# Redesigning a nanobody against a gluconate 2-dehydrogenase subunit 3 family protein

The surface covered by this nanobody is a patch of helices and loops on a bacterial gluconate 2-dehydrogenase subunit 3 family protein, mixing aromatic and small hydrophobic side chains with several charged ones. Nothing here is measured: the structures are computed, and each change's effect is inferred from the modelled interface.

Target: MLEAQAPADRAELANETTPTVAALFQKSTDRLDPFTRDCFAYLGPFAPKPATFDLEAMKAVWQVEDAKPTVKVLVDRGLLEYVPSMDRYQMHALLVMHANSLLTD

Starting nanobody: QVQLQESGGGLVQAGGSLRLSCAASGSFFVIFNMDWDRQAPGKQRELVATIALNRHTKYADSVKGRFTISRDNAKNTVYLQMNSLKPEDTAVYYCNARYVTYGGRTGSYWGQGTQVTVSS

Here is the predicted structure of the unmutated complex.
Amino acid sequence: MLEAQAPADRAELANETTPTVAALFQKSTDRLDPFTRDCFAYLGPFAPKPATFDLEAMKAVWQVEDAKPTVKVLVDRGLLEYVPSMDRYQMHALLVMHANSLLTD
Amino acid sequence: QVQLQESGGGLVQAGGSLRLSCAASGSFFVIFNMDWDRQAPGKQRELVATIALNRHTKYADSVKGRFTISRDNAKNTVYLQMNSLKPEDTAVYYCNARYVTYGGRTGSYWGQGTQVTVSS
């Protein structure tokens, strides 16, 4: 399924946080099922890129037996970035801010 | 490295209240679970309360309805609100942070402890 929104590739992610960027992130996370949305929120405590973390770290934070299905959904939606050279993951700072906003209820 | 600092202990009369705080500092880990334990002189350490990232909580039966654990993820701090205190609550209270590194290794850190004394 292709979405028209690809905020990681557009210049508006280089700008200061604006209502438009926040609205796009909120819309993207609102479309997630509740479990996956919580898993995204739980990534908020990780430092933003250039820091990276691995699958086992997410598995521990999510307390699941298998993190791969959730990781795939988040990567496909542009909410989590895979770093192939390291086999690790990272998040843009604006997404970290959004995840933390969801974590606080 | 992770450091934990407890505060809020002290002397209080029976029936009174105290609020304990445990602030975590450090880099390159996520604290996914925070616990409060206590140890009275000559007794085994016991779990008092626990809270996860999703704020799911558990309490020891001896404190249910009197103690409330909460966390402030922005301040990386966990609290234990202790109401209706009894002399039996007298102990050193320790916070414990269960963490995961960015490379998936788990472990725990213990604070130094804060004394709570409830006078009859």
């Amino acid at each position: 399924m292709l979405e028209a929104q690809a905020p990681a590739d557009r210049a508006e992610l280089a700008n200061e946080t604006t209502p438009t960027v926040a609205a796009l992130f909120q819309k993207s996370t609102d479309r997630l099922d509740p479990f996956t949305r919580d898993c995204f929120a739980y990534l908020g405590p990780f430092a933003p890129k250039p820091a990276t973390f691995d699958l086992e770290a997410m598995k521990a934070v999510w307390q699941v037996e298998d993190a791969k299905p959730t990781v795939k959904v988040l990567v496909d939606r542009g909410l989590l970035e895979y770093v192939p050279s390291m086999d690790r993951y990272q998040m843009h700072a604006l997404l970290v801010m959004h995840a933390n906003s969801l974590l606080t209820d | 490295q992770v450091q934990l600092q407890e505060s809020g202990g002290g002397l209080v009369q029976a029936g009174g209240s105290l609020r304990l705080s445990c602030a975590a500092s450090g880099s390159f880990f996520v604290i996914f679970n925070m616990d409060w334990d206590r140890q009275a002189p000559g007794k085994q350490r016991e779990l008092v309360a626990t809270i996860a990232l999703n704020r799911h909580t558990k309490y020891a039966d001896s404190v249910k309805g009197r103690f409330t654990i909460s966390r402030d993820n922005a301040k990386n701090t966990v609290y234990l609100q202790m109401n209706s205190l009894k002399p039996e609550d007298t102990a050193v209270y320790y916070c414990n942070a269960r963490y995961v590194t960015y490379g998936g290794r788990t472990g725990s850190y213990w604070g130094q402890g804060t004394q709570v004394t409830v006078s009859s």

Numbering is sequential along each chain, with no antibody scheme. Replacements are always in the binder.

## Round 1: V30A/V100M

Following V30A/V100M, predicted binding is sharply reduced. In the starting binder, V30 in CDR1 rests against target P45, F46 and V61, and V100 in CDR3 against target A57 and A60. The variant has no reliable pose. Alanine may underfill one site or methionine crowd the other.

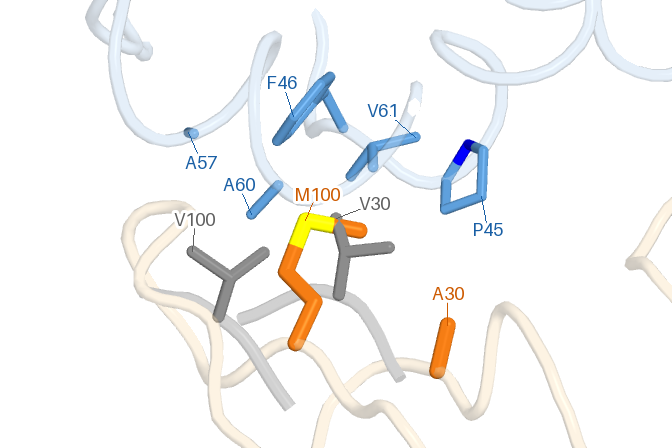
V30A/V100M near target P45, F46, A57, A60 and V61, with old side chains gray, new ones orange and target residues blue. Dashes in these pictures mark polar contacts in a single prediction; the text goes by what most predictions agree on, which may be fewer bonds.

## Round 2: N54E/R55V

N54E/R55V, applied to the starting design, yields a far looser binder in the model. In CDR2, N54 lies against target Y42, while R55 forms a salt bridge with target D105 and a hydrogen bond to the L103 backbone. Valine can do neither, and glutamate adds negative charge nearby. Either could explain why the pose becomes uncertain.

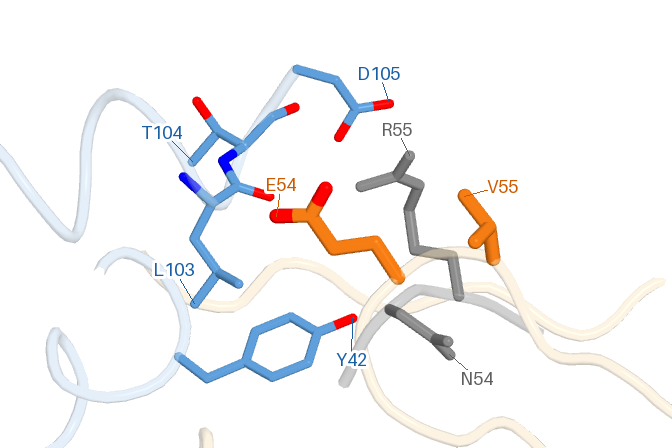
N54E/R55V laid onto the earlier pose, near target Y42, L103, T104 and D105.

## Round 3: V30E/Y102L

Under V30E/Y102L, interaction is expected to be strongly disfavoured. Binder Y102 in CDR3 touches target F46, A47, A51, T52 and F53 and hydrogen-bonds to the A47 backbone, while its own backbone bonds to target D54 and R88. No dependable pose emerges. Putting a charge into V30's hydrophobic site is a plausible cause, though leucine may contribute.

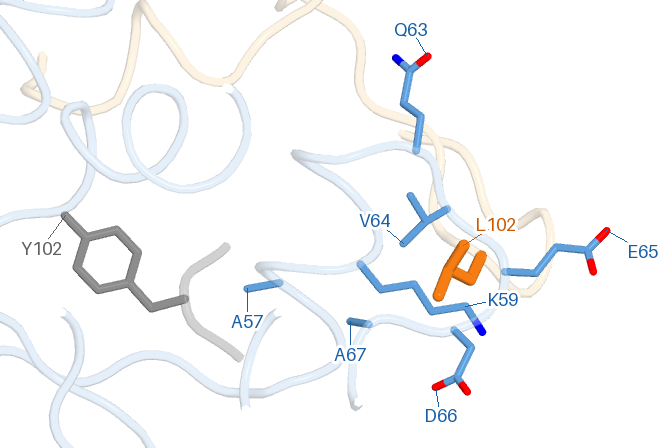
Y102L laid onto the earlier pose, with target A57, K59 and Q63 to A67.

## Round 4: Y102G

Following Y102G, predicted binding is reduced. Glycine keeps the backbone hydrogen bonds to target D54 and R88 but loses all the ring's contacts. Backbone bonds alone apparently cannot make up for lost packing and a more flexible loop.

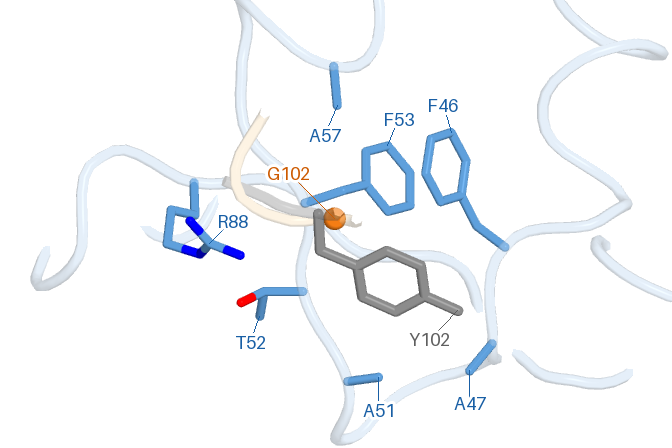
Y102G near target F46, A47, A51, T52, F53 and R88.

## Round 5: L53I/G104Y

L53I/G104Y yields what is predicted to be a much looser binder. L53 in CDR2 sits against target Y42, and G104 in CDR3 only grazes target D54, E56 and A57. The variant cannot be placed with confidence. Tyrosine is the more drastic change and may not fit, but this pair cannot establish that.

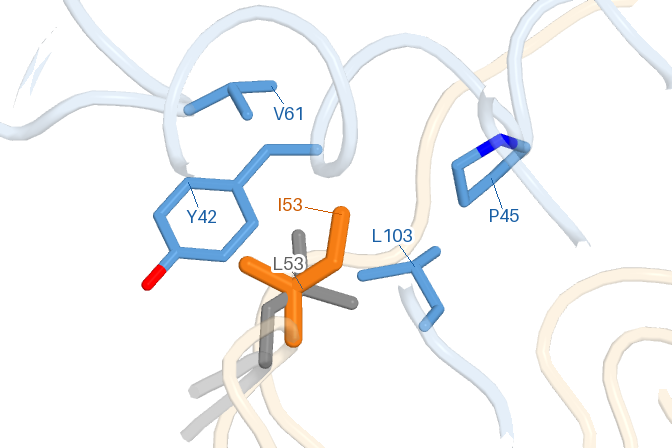
L53I near target Y42, P45, V61 and L103.

## Round 6: F28G/Y102P

Under F28G/Y102P, interaction is expected to be favoured, and this becomes the best design so far. Position 28 in CDR1 has no stable target contact before or after. P102 keeps the packing on target F46 and F53 and the backbone bond to D54, but drops tyrosine's other contacts. Proline may stiffen CDR3 while still covering the aromatics, although the gain could also come from G28.

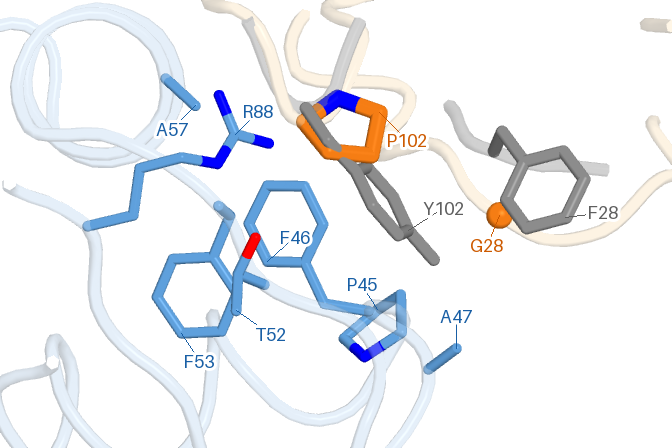
F28G/Y102P near target P45, F46, A47, T52, F53 and R88.

## Round 7: L53W/G104H

Following L53W/G104H, modelled binding falls far below the best design so far. Binder L53 lies on target Y42, and G104 now makes a backbone hydrogen bond to target D54. With both enlarged, there is no trustworthy pose. Crowding at either site is possible.

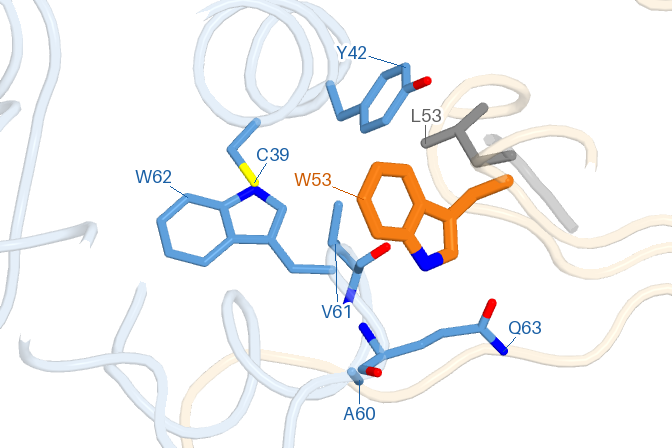
L53W laid onto the earlier pose, near target C39, Y42, V61 and W62.

## Round 8: F29Q/L53P

F29Q/L53P yields a much looser binder in the prediction, with no settled pose. F29 in CDR1 has no lasting target contact, though it could support its own loop. Proline at 53 removes a backbone NH and may distort CDR2 where it meets target Y42.

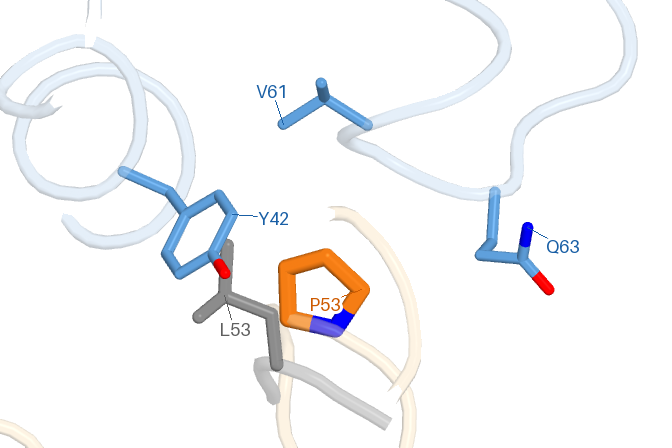
L53P near target Y42, V61 and Q63.

## Round 9: G28F/V30Y

Under G28F/V30Y, interaction is expected to be heavily disfavoured. Binder G28 makes no consistent contact, while V30 nestles against target P45 and F46. The variant's placement is uncertain. Since the starting design holds a pose with F28, the likelier problem is tyrosine's bulk at 30.

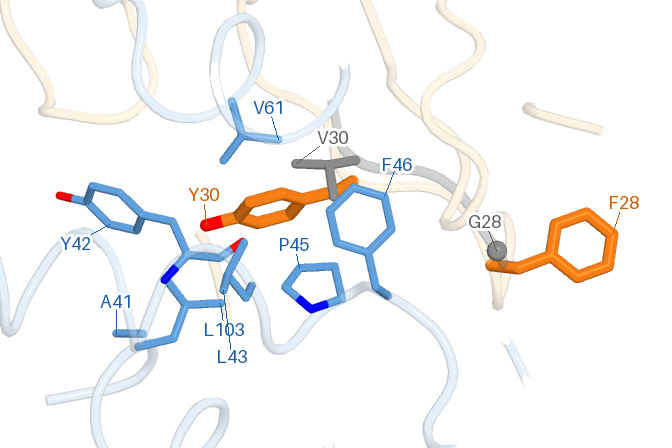
G28F/V30Y laid onto the earlier pose, near target Y42, P45, F46 and V61.

## Round 10: T101F/P102E

Following T101F/P102E, predicted binding is greatly reduced. In CDR3, T101 only brushes target F46 and A57, while P102 covers F46 and F53. No reliable pose remains. Glutamate is a poor partner for those rings, and phenylalanine may lack room.

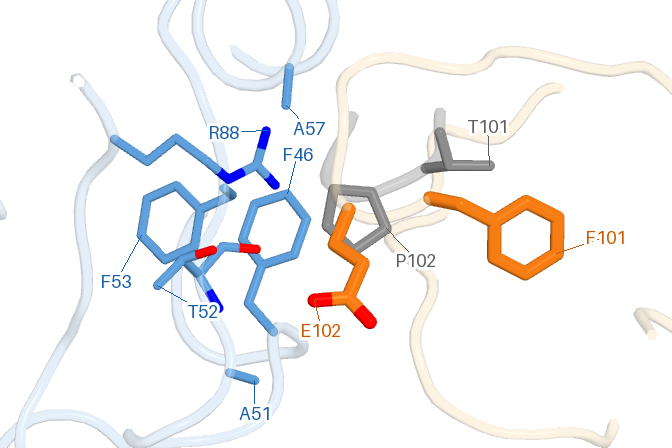
T101F/P102E near target F46, F53, A57 and R88.

## Round 11: F32H/R55L

F32H/R55L yields a looser binder in the model. F32 in CDR1 rests on target Q63, whereas histidine hydrogen-bonds to Q63 and touches V61. Binder R55 by now only skims target D105, as does leucine. These contacts do not explain the decline.

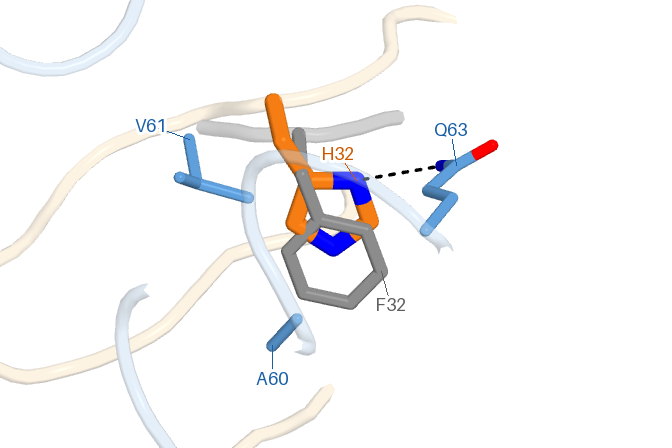
F32H near target A60, V61 and Q63.

## Round 12: G103D

Under G103D, interaction is expected to be favoured, making this the best design so far. G103 in CDR3 hardly reaches target D54 and R88, but aspartate forms a salt bridge with R88, the likely source of the gain. Elsewhere, binder G28 and L53 gain backbone hydrogen bonds with target P45 and Y42 respectively, and framework A74 meets target L103. Binder N54 loses its contact with Y42.

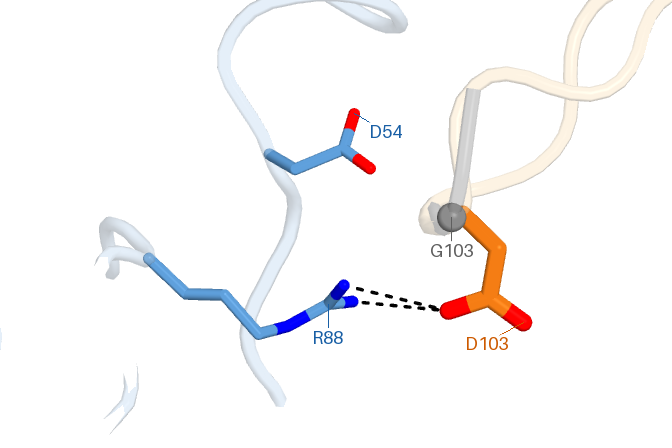
G103D near target D54 and R88.

## Round 13: L53F

Following L53F, predicted binding is reduced. Phenylalanine keeps leucine's packing and backbone bond with target Y42 and also reaches F35, D38 and W62. Binder F32 and N73 gain contacts too, but the G28 bond to target P45 and the A74 contact with target L103 disappear. The larger ring seems to shift the binder, so extra contacts need not mean a better fit.

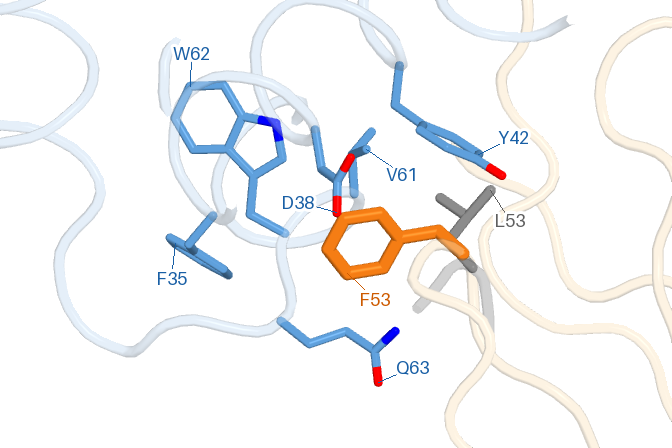
L53F near target F35, D38, Y42 and W62.

## Round 14: A52N/L53F

A52N/L53F yields a far looser binder in the model. Position 52 in CDR2 only grazes target Q63 with either residue. F53 spreads over target F35, D38, C39, Y42 and W62 but loses the backbone bond to Y42, and the G28 and A74 contacts vanish again. The drop exceeds that of L53F alone, suggesting that asparagine adds a cost.

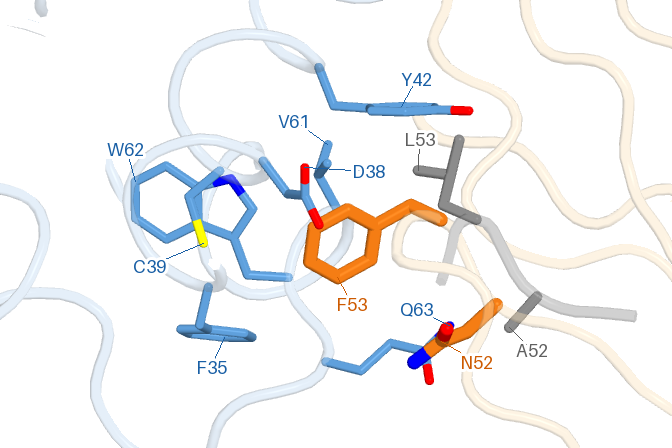
A52N/L53F near target F35, D38, C39, Y42, W62 and Q63.

## Round 15: L53I/T101D

Under L53I/T101D, interaction is expected to be favoured, and both replacements are carried forward. I53 stays against target Y42 without the backbone bond, and binder N54 regains its contact there. D101, like threonine, only brushes target F46 and A57. The contacts credit neither change clearly, but isoleucine's acceptance here points to G104Y as the problem in round 5.

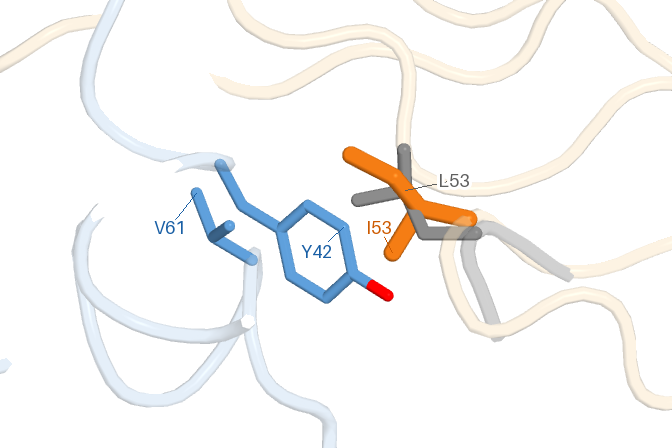
L53I near target Y42 and V61.

## Round 16: Y99W/P102G

Following Y99W/P102G, predicted binding is reduced. Position 99 in CDR3 has no stable target contact either way. G102 keeps the backbone bonds that proline makes here to target D54 and R88, but loses F46 and F53, while binder V100 gains target V61. As in round 4, uncovering the aromatics probably costs, though W99 may contribute.

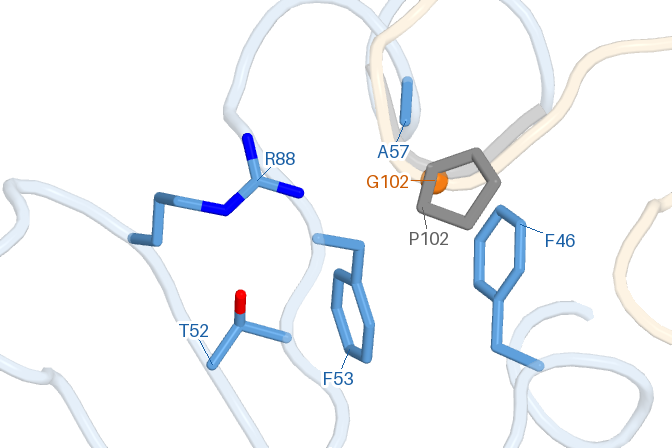
P102G near target F46, F53 and R88.

## What this target wants

The best design overall comes from round 15 and carries F28G/L53I/T101D/Y102P/G103D. It is predicted to bind far better than the start, with a confidently modelled interface.

Final nanobody: QVQLQESGGGLVQAGGSLRLSCAASGSGFVIFNMDWDRQAPGKQRELVATIAINRHTKYADSVKGRFTISRDNAKNTVYLQMNSLKPEDTAVYYCNARYVDPDGRTGSYWGQGTQVTVSS

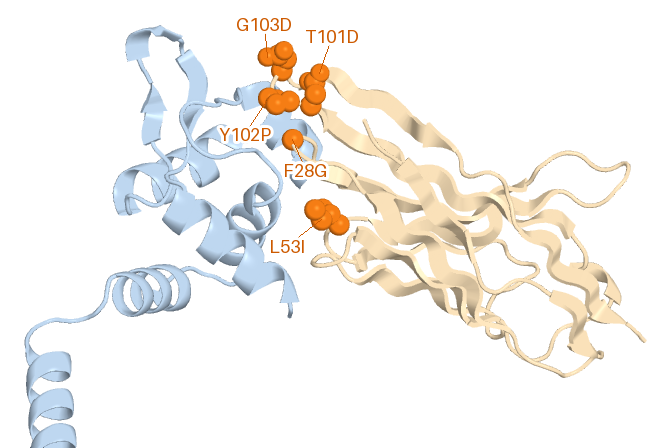
The final complex, with target pale blue, binder pale orange and side chains that differ from the start as orange spheres.

The predictions favour compact hydrophobic side chains on the target's nonpolar patches: V30 on P45, F46 and V61, I53 on Y42, V100 on A60, and P102 on F46 and F53. They also favour aspartate at binder 103, which pairs with target R88 despite lying near the like-charged D54.

Backbone hydrogen bonds link binder G28 to target P45, and binder P102 to target D54 and R88. Around these, binder F32 and N33 hold target Q63, N54 adds cover on Y42, and framework N73 and A74 lean on target L103.

The clearest things to avoid, each predicted to weaken binding on its own, are glycine at binder 102 and phenylalanine at 53. Paired replacements also argue, less firmly, against moving away from valine at 30, putting a charge at 102, or adding bulk at 104.